Substitutions in a nanobody against the phosphocarrier protein HPr

The starting design was a 124-residue nanobody (VHH), modelled with all three CDR loops against a mostly helical face of the bacterial phosphocarrier protein HPr.

Target sequence: MERTVKILNESGLHARPAALLVKTASQFKSDIKIEFNGNTLNAKSIMNVMSMGLRKDDEIKLIIDGPDAEEAMKALVELIESKFNEA

Starting design: QVQLQESGGGLVQPGSSLRLSCAASGFPFLLYNMHWVRQAPGKGPEWVSSIDPLEGTTNYATSVKGRFSISRDNPSKTLYLQMNSLRPEDSAVYYCARPTRILERTTDPREFYRGQGTQVTVSS

In silico complex, binder last:
Amino acid sequence: MERTVKILNESGLHARPAALLVKTASQFKSDIKIEFNGNTLNAKSIMNVMSMGLRKDDEIKLIIDGPDAEEAMKALVELIESKFNEA
Amino acid sequence: QVQLQESGGGLVQPGSSLRLSCAASGFPFLLYNMHWVRQAPGKGPEWVSSIDPLEGTTNYATSVKGRFSISRDNPSKTLYLQMNSLRPEDSAVYYCARPTRILERTTDPREFYRGQGTQVTVSS
């Protein structure tokens, strides 16, 4: 299952939202990948997530496969679209 | 839509234990701080306890610390409150509660979504 979402945070996906993304993704059994600029990286790895250098308005594709993929997609989309509860 | 369903209340004697449960649905449970709030007749709502969604950090009102234990099971979307050494002053309707926003840490119960509640009565 796949979905494109936009990064809305003014400072992009810096250390705090990156850590929240990884912690949230890690609660699920499904395989969770992020595709950006031709690269596909593991959403459960802080090193992978930080290496993408995501900025405001960048679009990423979430690719989720596994038994809880629908729940994982809903959680990750809500997390990203709420700007990780940042102002 | 957000649904919170409390259960496990009852009439018990002082010193007894009860375990409350709350079944949650309609939202990504694991992204929310979850709370127990109680309200005795003729009184305003009183915050009782909270549990962090990801780190699992627990907090308690002074009046219940050491006697009550909050826990959650994210896969089953269930919140629990273990109540030990119950006292008559613990008698109230107990509500499972959720803040309006993900990761929100306020303890102000006026800003929470609440379920229907479950009655706990501690009486001789």

Residues are numbered sequentially along each chain, not by an antibody scheme. In CDR1, Pro28, Leu30 and Leu31 covered target Gln27, Phe28, Ala75, Glu78 and Leu79, while Tyr32 hydrogen-bonded to target Glu78. CDR2 placed Leu54 and Glu55 at target Lys23, and CDR3 laid Ile102 and Leu103 across target Leu20, Glu78, Leu79, Ser82 and Asn85. Framework Lys77 formed a salt bridge with target Glu71.

All structures and outcomes here were predicted by computer, and none was measured in an experiment. Each mutant carried substitutions in the nanobody and was built from, and compared with, the best design so far.

1. Y32L and E55A replaced Tyr32, which hydrogen-bonded to target Glu78, and Glu55, which formed a salt bridge with target Lys23. Together they were expected to hurt severely, and the mutant could not be placed reliably on HPr. Neither new side chain could make those polar bonds, although the cost of each substitution was not separated.

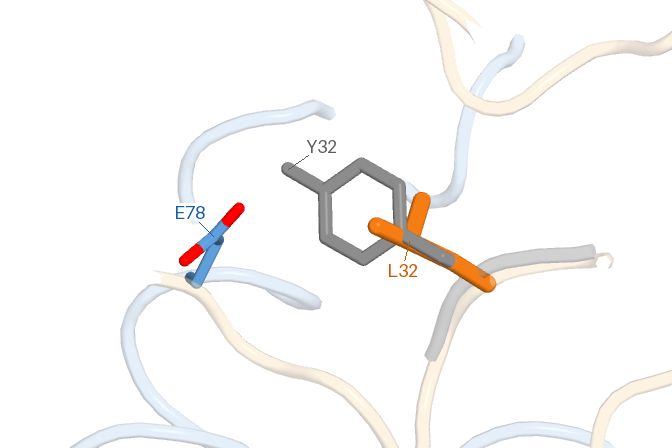
Y32L beside target Glu78, overlaid on the earlier design's pose, with the old side chain gray, the new one orange and the target's residues blue. The close-ups each come from a single predicted structure, whose polar contacts are dashed; a bond that most other predictions lack is treated as absent in the text.

2. L54V shortened Leu54 in CDR2, which rested against target Lys23 and Gln27. This was expected to hurt greatly. No dependable binding arrangement emerged, perhaps because valine, though still hydrophobic, branched too near the backbone to reach the carbon stretches of those side chains.

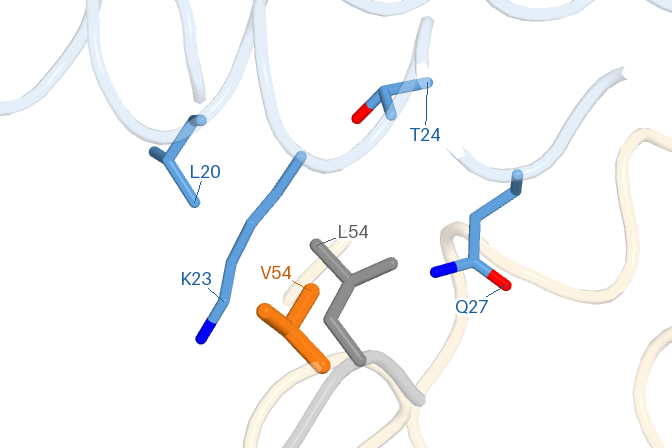
L54V with target Leu20, Lys23, Thr24 and Gln27.

3. P28L exchanged the CDR1 proline lying against target Ala75 and Glu78 for leucine. The substitution was expected to help, and it was carried forward. Leu28 kept both contacts and reached target Lys74, but elsewhere Leu31 left target Leu79, Tyr32 lost its hydrogen bond and Lys77 its salt bridge. The longer reach, or release from proline's backbone constraint, may have outweighed those losses.

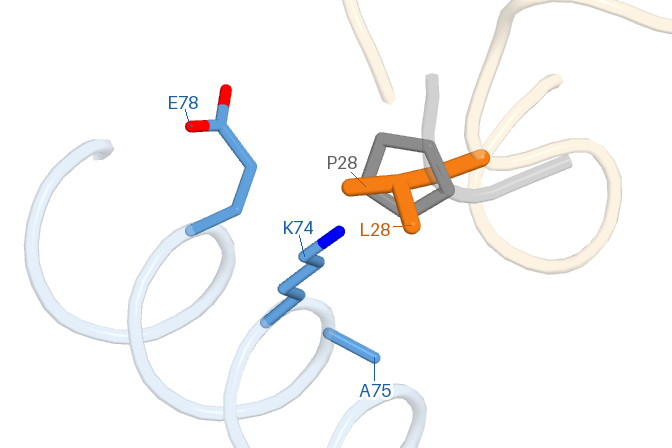
P28L with target Lys74, Ala75 and Glu78.

4. L28E put glutamate in place of that leucine, which touched target Lys74, Ala75 and Glu78. It was expected to hurt badly, and the predicted complex became uncertain. A likely cause was repulsion between the new negative charge and target Glu78 and Glu71.

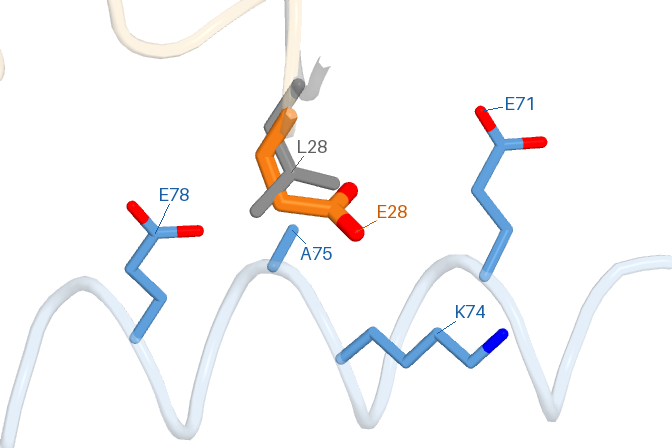
L28E with target Glu71, Lys74, Ala75 and Glu78.

5. E104H changed Glu104 in CDR3, which only grazed target Asn85. The change was expected to hurt. His104 made the same marginal contact, so the contacts did not explain the decline.

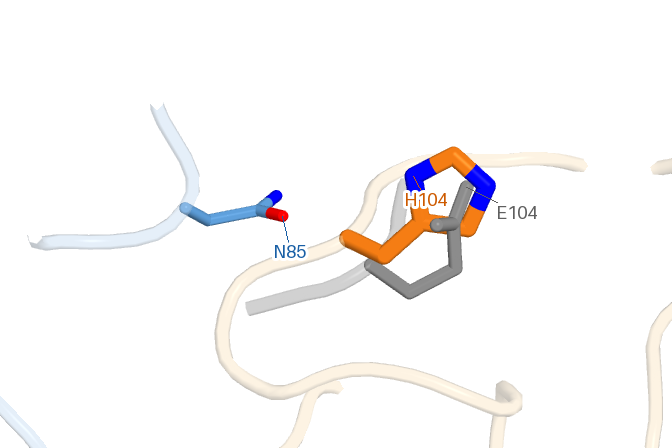
E104H beside target Asn85.

6. I102P replaced Ile102 in CDR3, which sat against target Glu78, Leu79 and Ser82 and hydrogen-bonded through its backbone to target Asn85. Proline here was expected to hurt severely, leaving no trustworthy model of the complex. With a constrained ring and no amide hydrogen, it probably disturbed both the packing and the backbone geometry.

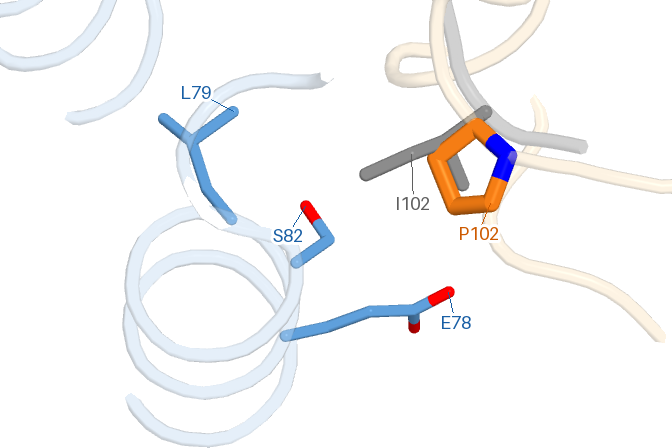
I102P with target Glu78, Leu79 and Ser82.

7. L31V and L103Y altered Leu31 in CDR1, then touching target Ala75 and Glu78, and Leu103 in CDR3, then touching target Phe84 and Asn85. The pair was expected to hurt greatly, and the nanobody's position was left in doubt. Valine may have been too short or tyrosine too bulky, but neither was tried alone.

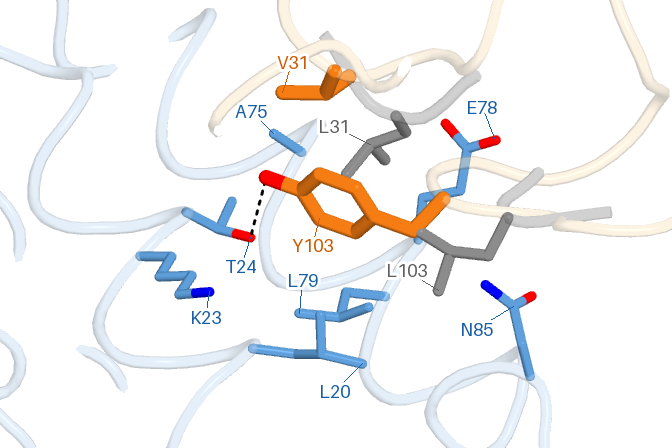
L31V and L103Y with target Leu20, Lys23, Thr24, Ala75, Glu78, Leu79 and Asn85.

8. L30V trimmed Leu30 in CDR1, which leaned on target Phe28, while R110S replaced a CDR3 arginine that had no consistent contact with HPr. The combination was expected to help, and both substitutions were kept. Val30 lay against target Gln27, Ser110 made no lasting contact, and Lys77 regained its salt bridge with target Glu71. A smaller side chain at position 30 may have seated CDR1 better, though this mutant alone could not assign the credit.

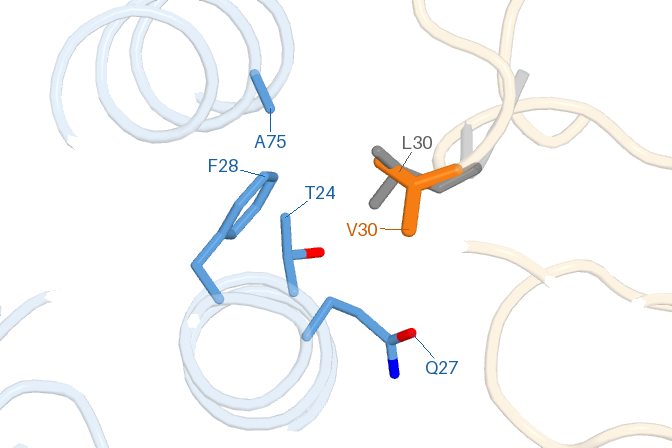
L30V with target Thr24, Gln27, Phe28 and Ala75.

9. L28S swapped Leu28, in contact with target Lys74, Ala75 and Glu78, for a small polar residue. It was expected to help, and this mutant became the best design so far. Ser28 touched target Ala75 and hydrogen-bonded to target Glu78. Alongside it, Val30 reached target Phe28, Leu31 returned to target Leu79, and Tyr32 recovered its bond to target Glu78. Serine apparently supplied a useful hydroxyl while leaving room for the whole loop to settle.

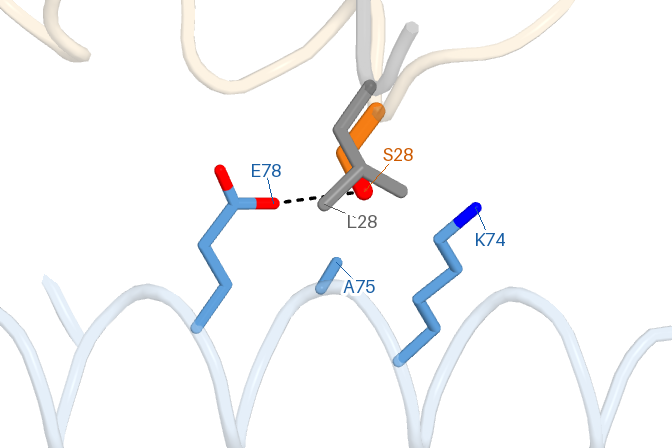
L28S with target Lys74, Ala75 and Glu78.

10. V30E and L103N put polar side chains in place of Val30, which contacted target Gln27 and Phe28, and Leu103, which by then contacted target Leu20 and Asn85. They were expected to hurt badly, and no convincing placement was found. Either could have spoiled a hydrophobic contact, since charged and amide groups are costly to shield from water.

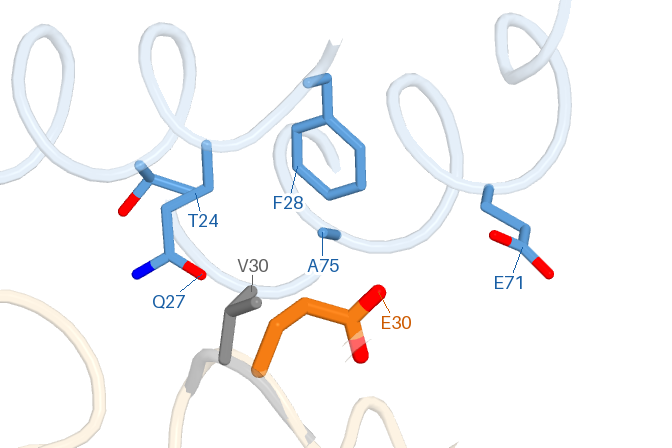
V30E with target Thr24, Gln27, Phe28, Glu71 and Ala75.

11. V30L restored leucine where Val30 touched target Gln27 and Phe28, leaving Ser110 in place. The reversal was expected to hurt greatly. Leu30 retained only the contact with target Phe28, suggesting that compact valine fitted this spot better. That pointed to L30V as a source of the gain in mutant 8, although nanobody position 28 had since changed.

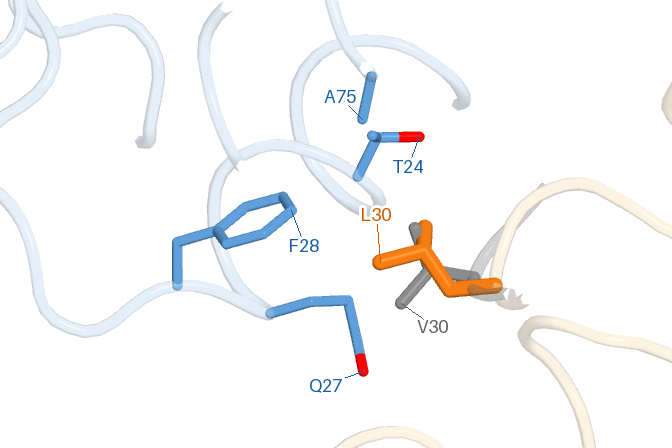
V30L with target Thr24, Gln27, Phe28 and Ala75.

12. G26E and S28K introduced charges into CDR1 at Gly26, which had no persistent target contact, and Ser28, which met target Ala75 and bonded to target Glu78. This pairing was expected to hurt severely, and the complex could not be modelled with confidence. Lysine may have crowded the helix, or losing glycine may have reshaped the loop.

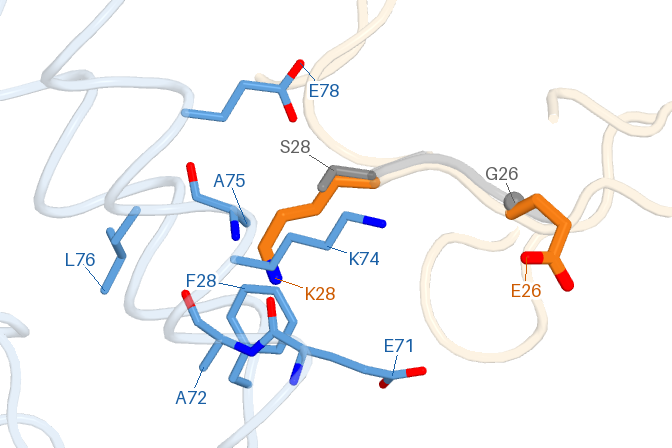
G26E and S28K overlaid on the earlier design's pose, with target Phe28, Glu71, Ala72, Lys74, Ala75, Leu76 and Glu78.

13. P53F placed an aromatic ring at Pro53, a CDR2 residue without a regular partner on HPr. It was expected to hurt. Phe53 just brushed target Leu20, while nanobody Leu103 shifted from that residue to target Phe84. The ring may have displaced a useful contact while offering little in return.

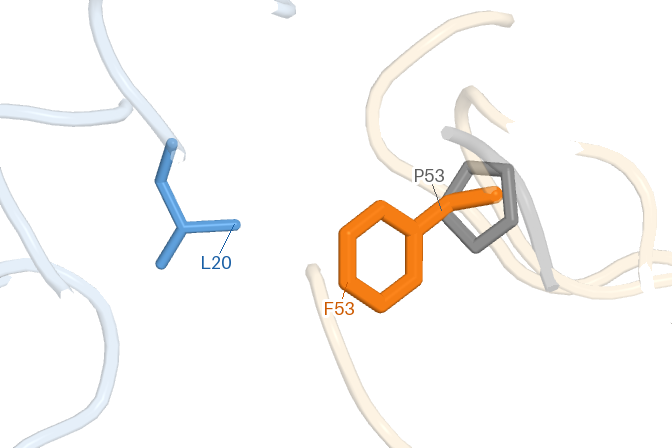
P53F beside target Leu20.

14. S28T added a methyl group to Ser28, which touched target Ala75 and bonded to target Glu78, and L54Q replaced the leucine against target Lys23 and Gln27. Jointly they were expected to hurt. Thr28 preserved serine's contacts, whereas Gln54 kept only target Lys23. This made L54Q the likelier cause, without clearing threonine.

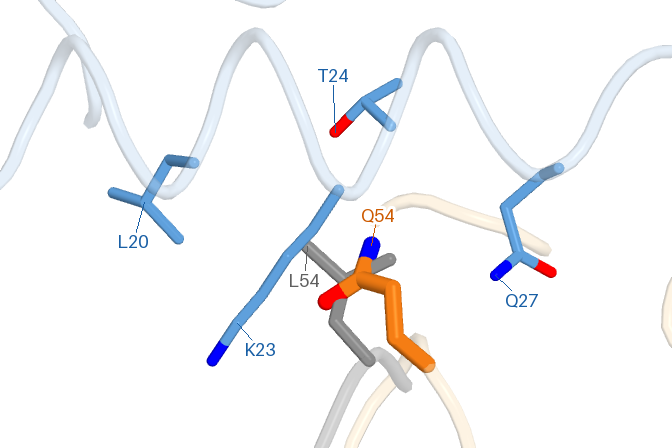
L54Q with target Leu20, Lys23, Thr24 and Gln27.

15. L54N changed only Leu54, again lying against target Lys23 and Gln27. Asparagine was expected to hurt. Asn54 still touched target Lys23 and formed a hydrogen bond to target Gln27, but that bond seemingly did not repay the loss of leucine's nonpolar surface.

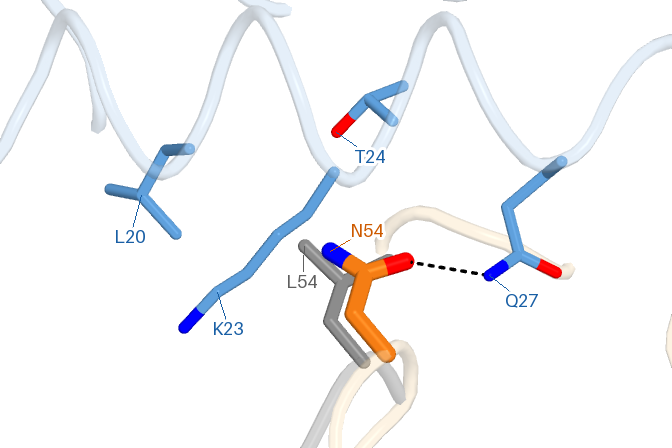
L54N with target Leu20, Lys23, Thr24 and Gln27.

16. E55D shortened Glu55, the CDR2 salt-bridge partner of target Lys23, by one carbon. It was expected to make little difference and was not adopted. Asp55 had no sustained contact with HPr, which suggested that the bridge contributed little. By inference, losing Tyr32 may have mattered more in mutant 1, although alanine at position 55 also removed a charge.

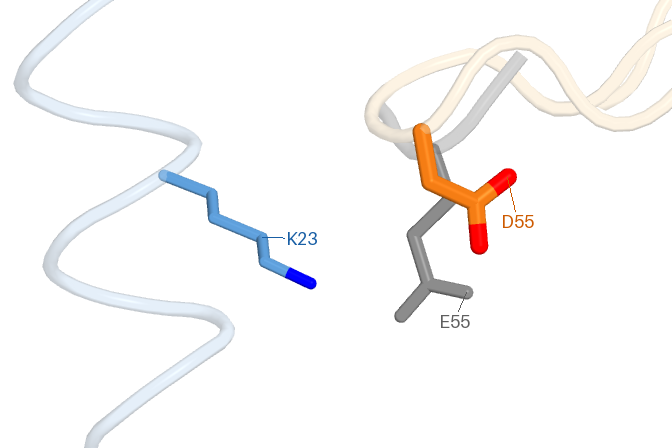
E55D beside target Lys23.

The best design overall was mutant 9, which differed from the start by P28S, L30V and R110S. It had a confidently modelled interface and was predicted to be far better than the starting design.

Final design: QVQLQESGGGLVQPGSSLRLSCAASGFSFVLYNMHWVRQAPGKGPEWVSSIDPLEGTTNYATSVKGRFSISRDNPSKTLYLQMNSLRPEDSAVYYCARPTRILERTTDPSEFYRGQGTQVTVSS

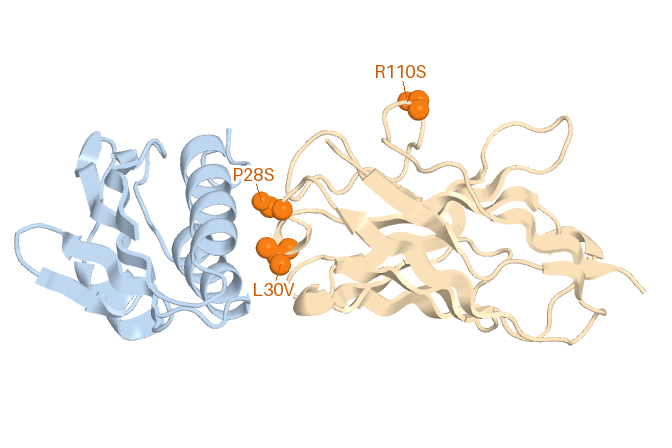
The whole final complex, with HPr pale blue, the nanobody pale orange and the side chains that differ from the start as orange spheres.

The predictions favored a binder with a compact CDR1 fitted closely to the HPr helices. That meant a small hydrogen-bond donor at position 28, where serine joined Tyr32 in engaging target Glu78. It also meant valine rather than leucine at position 30, against target Gln27 and Phe28, with Leu31 covering target Ala75, Glu78 and Leu79.

Elsewhere they favored aliphatic side chains with enough reach: Leu54 across target Lys23 and Gln27, Ile102 on the patch around target Leu79 with its backbone bond to target Asn85, and Leu103 at target Leu20. Support for nanobody Leu31, Tyr32 and Leu103 came only from contacts and paired substitutions. Polar links from nanobody Glu55, Asn74, Lys77 and Arg101 to target Lys23, Gln27, Glu71 and Asn85, respectively, completed the interface, though the first appeared dispensable.

In the nanobody, the predictions disfavored glutamate at position 28, a shorter or polar residue at 54, proline at 102, phenylalanine at 53 and histidine at 104. Charges at 26 and 30 and lysine at 28 also fared poorly, but were tried only in pairs. Fit appeared to matter as much as chemical class, since valine was preferred to leucine at position 30 and leucine to valine at position 54.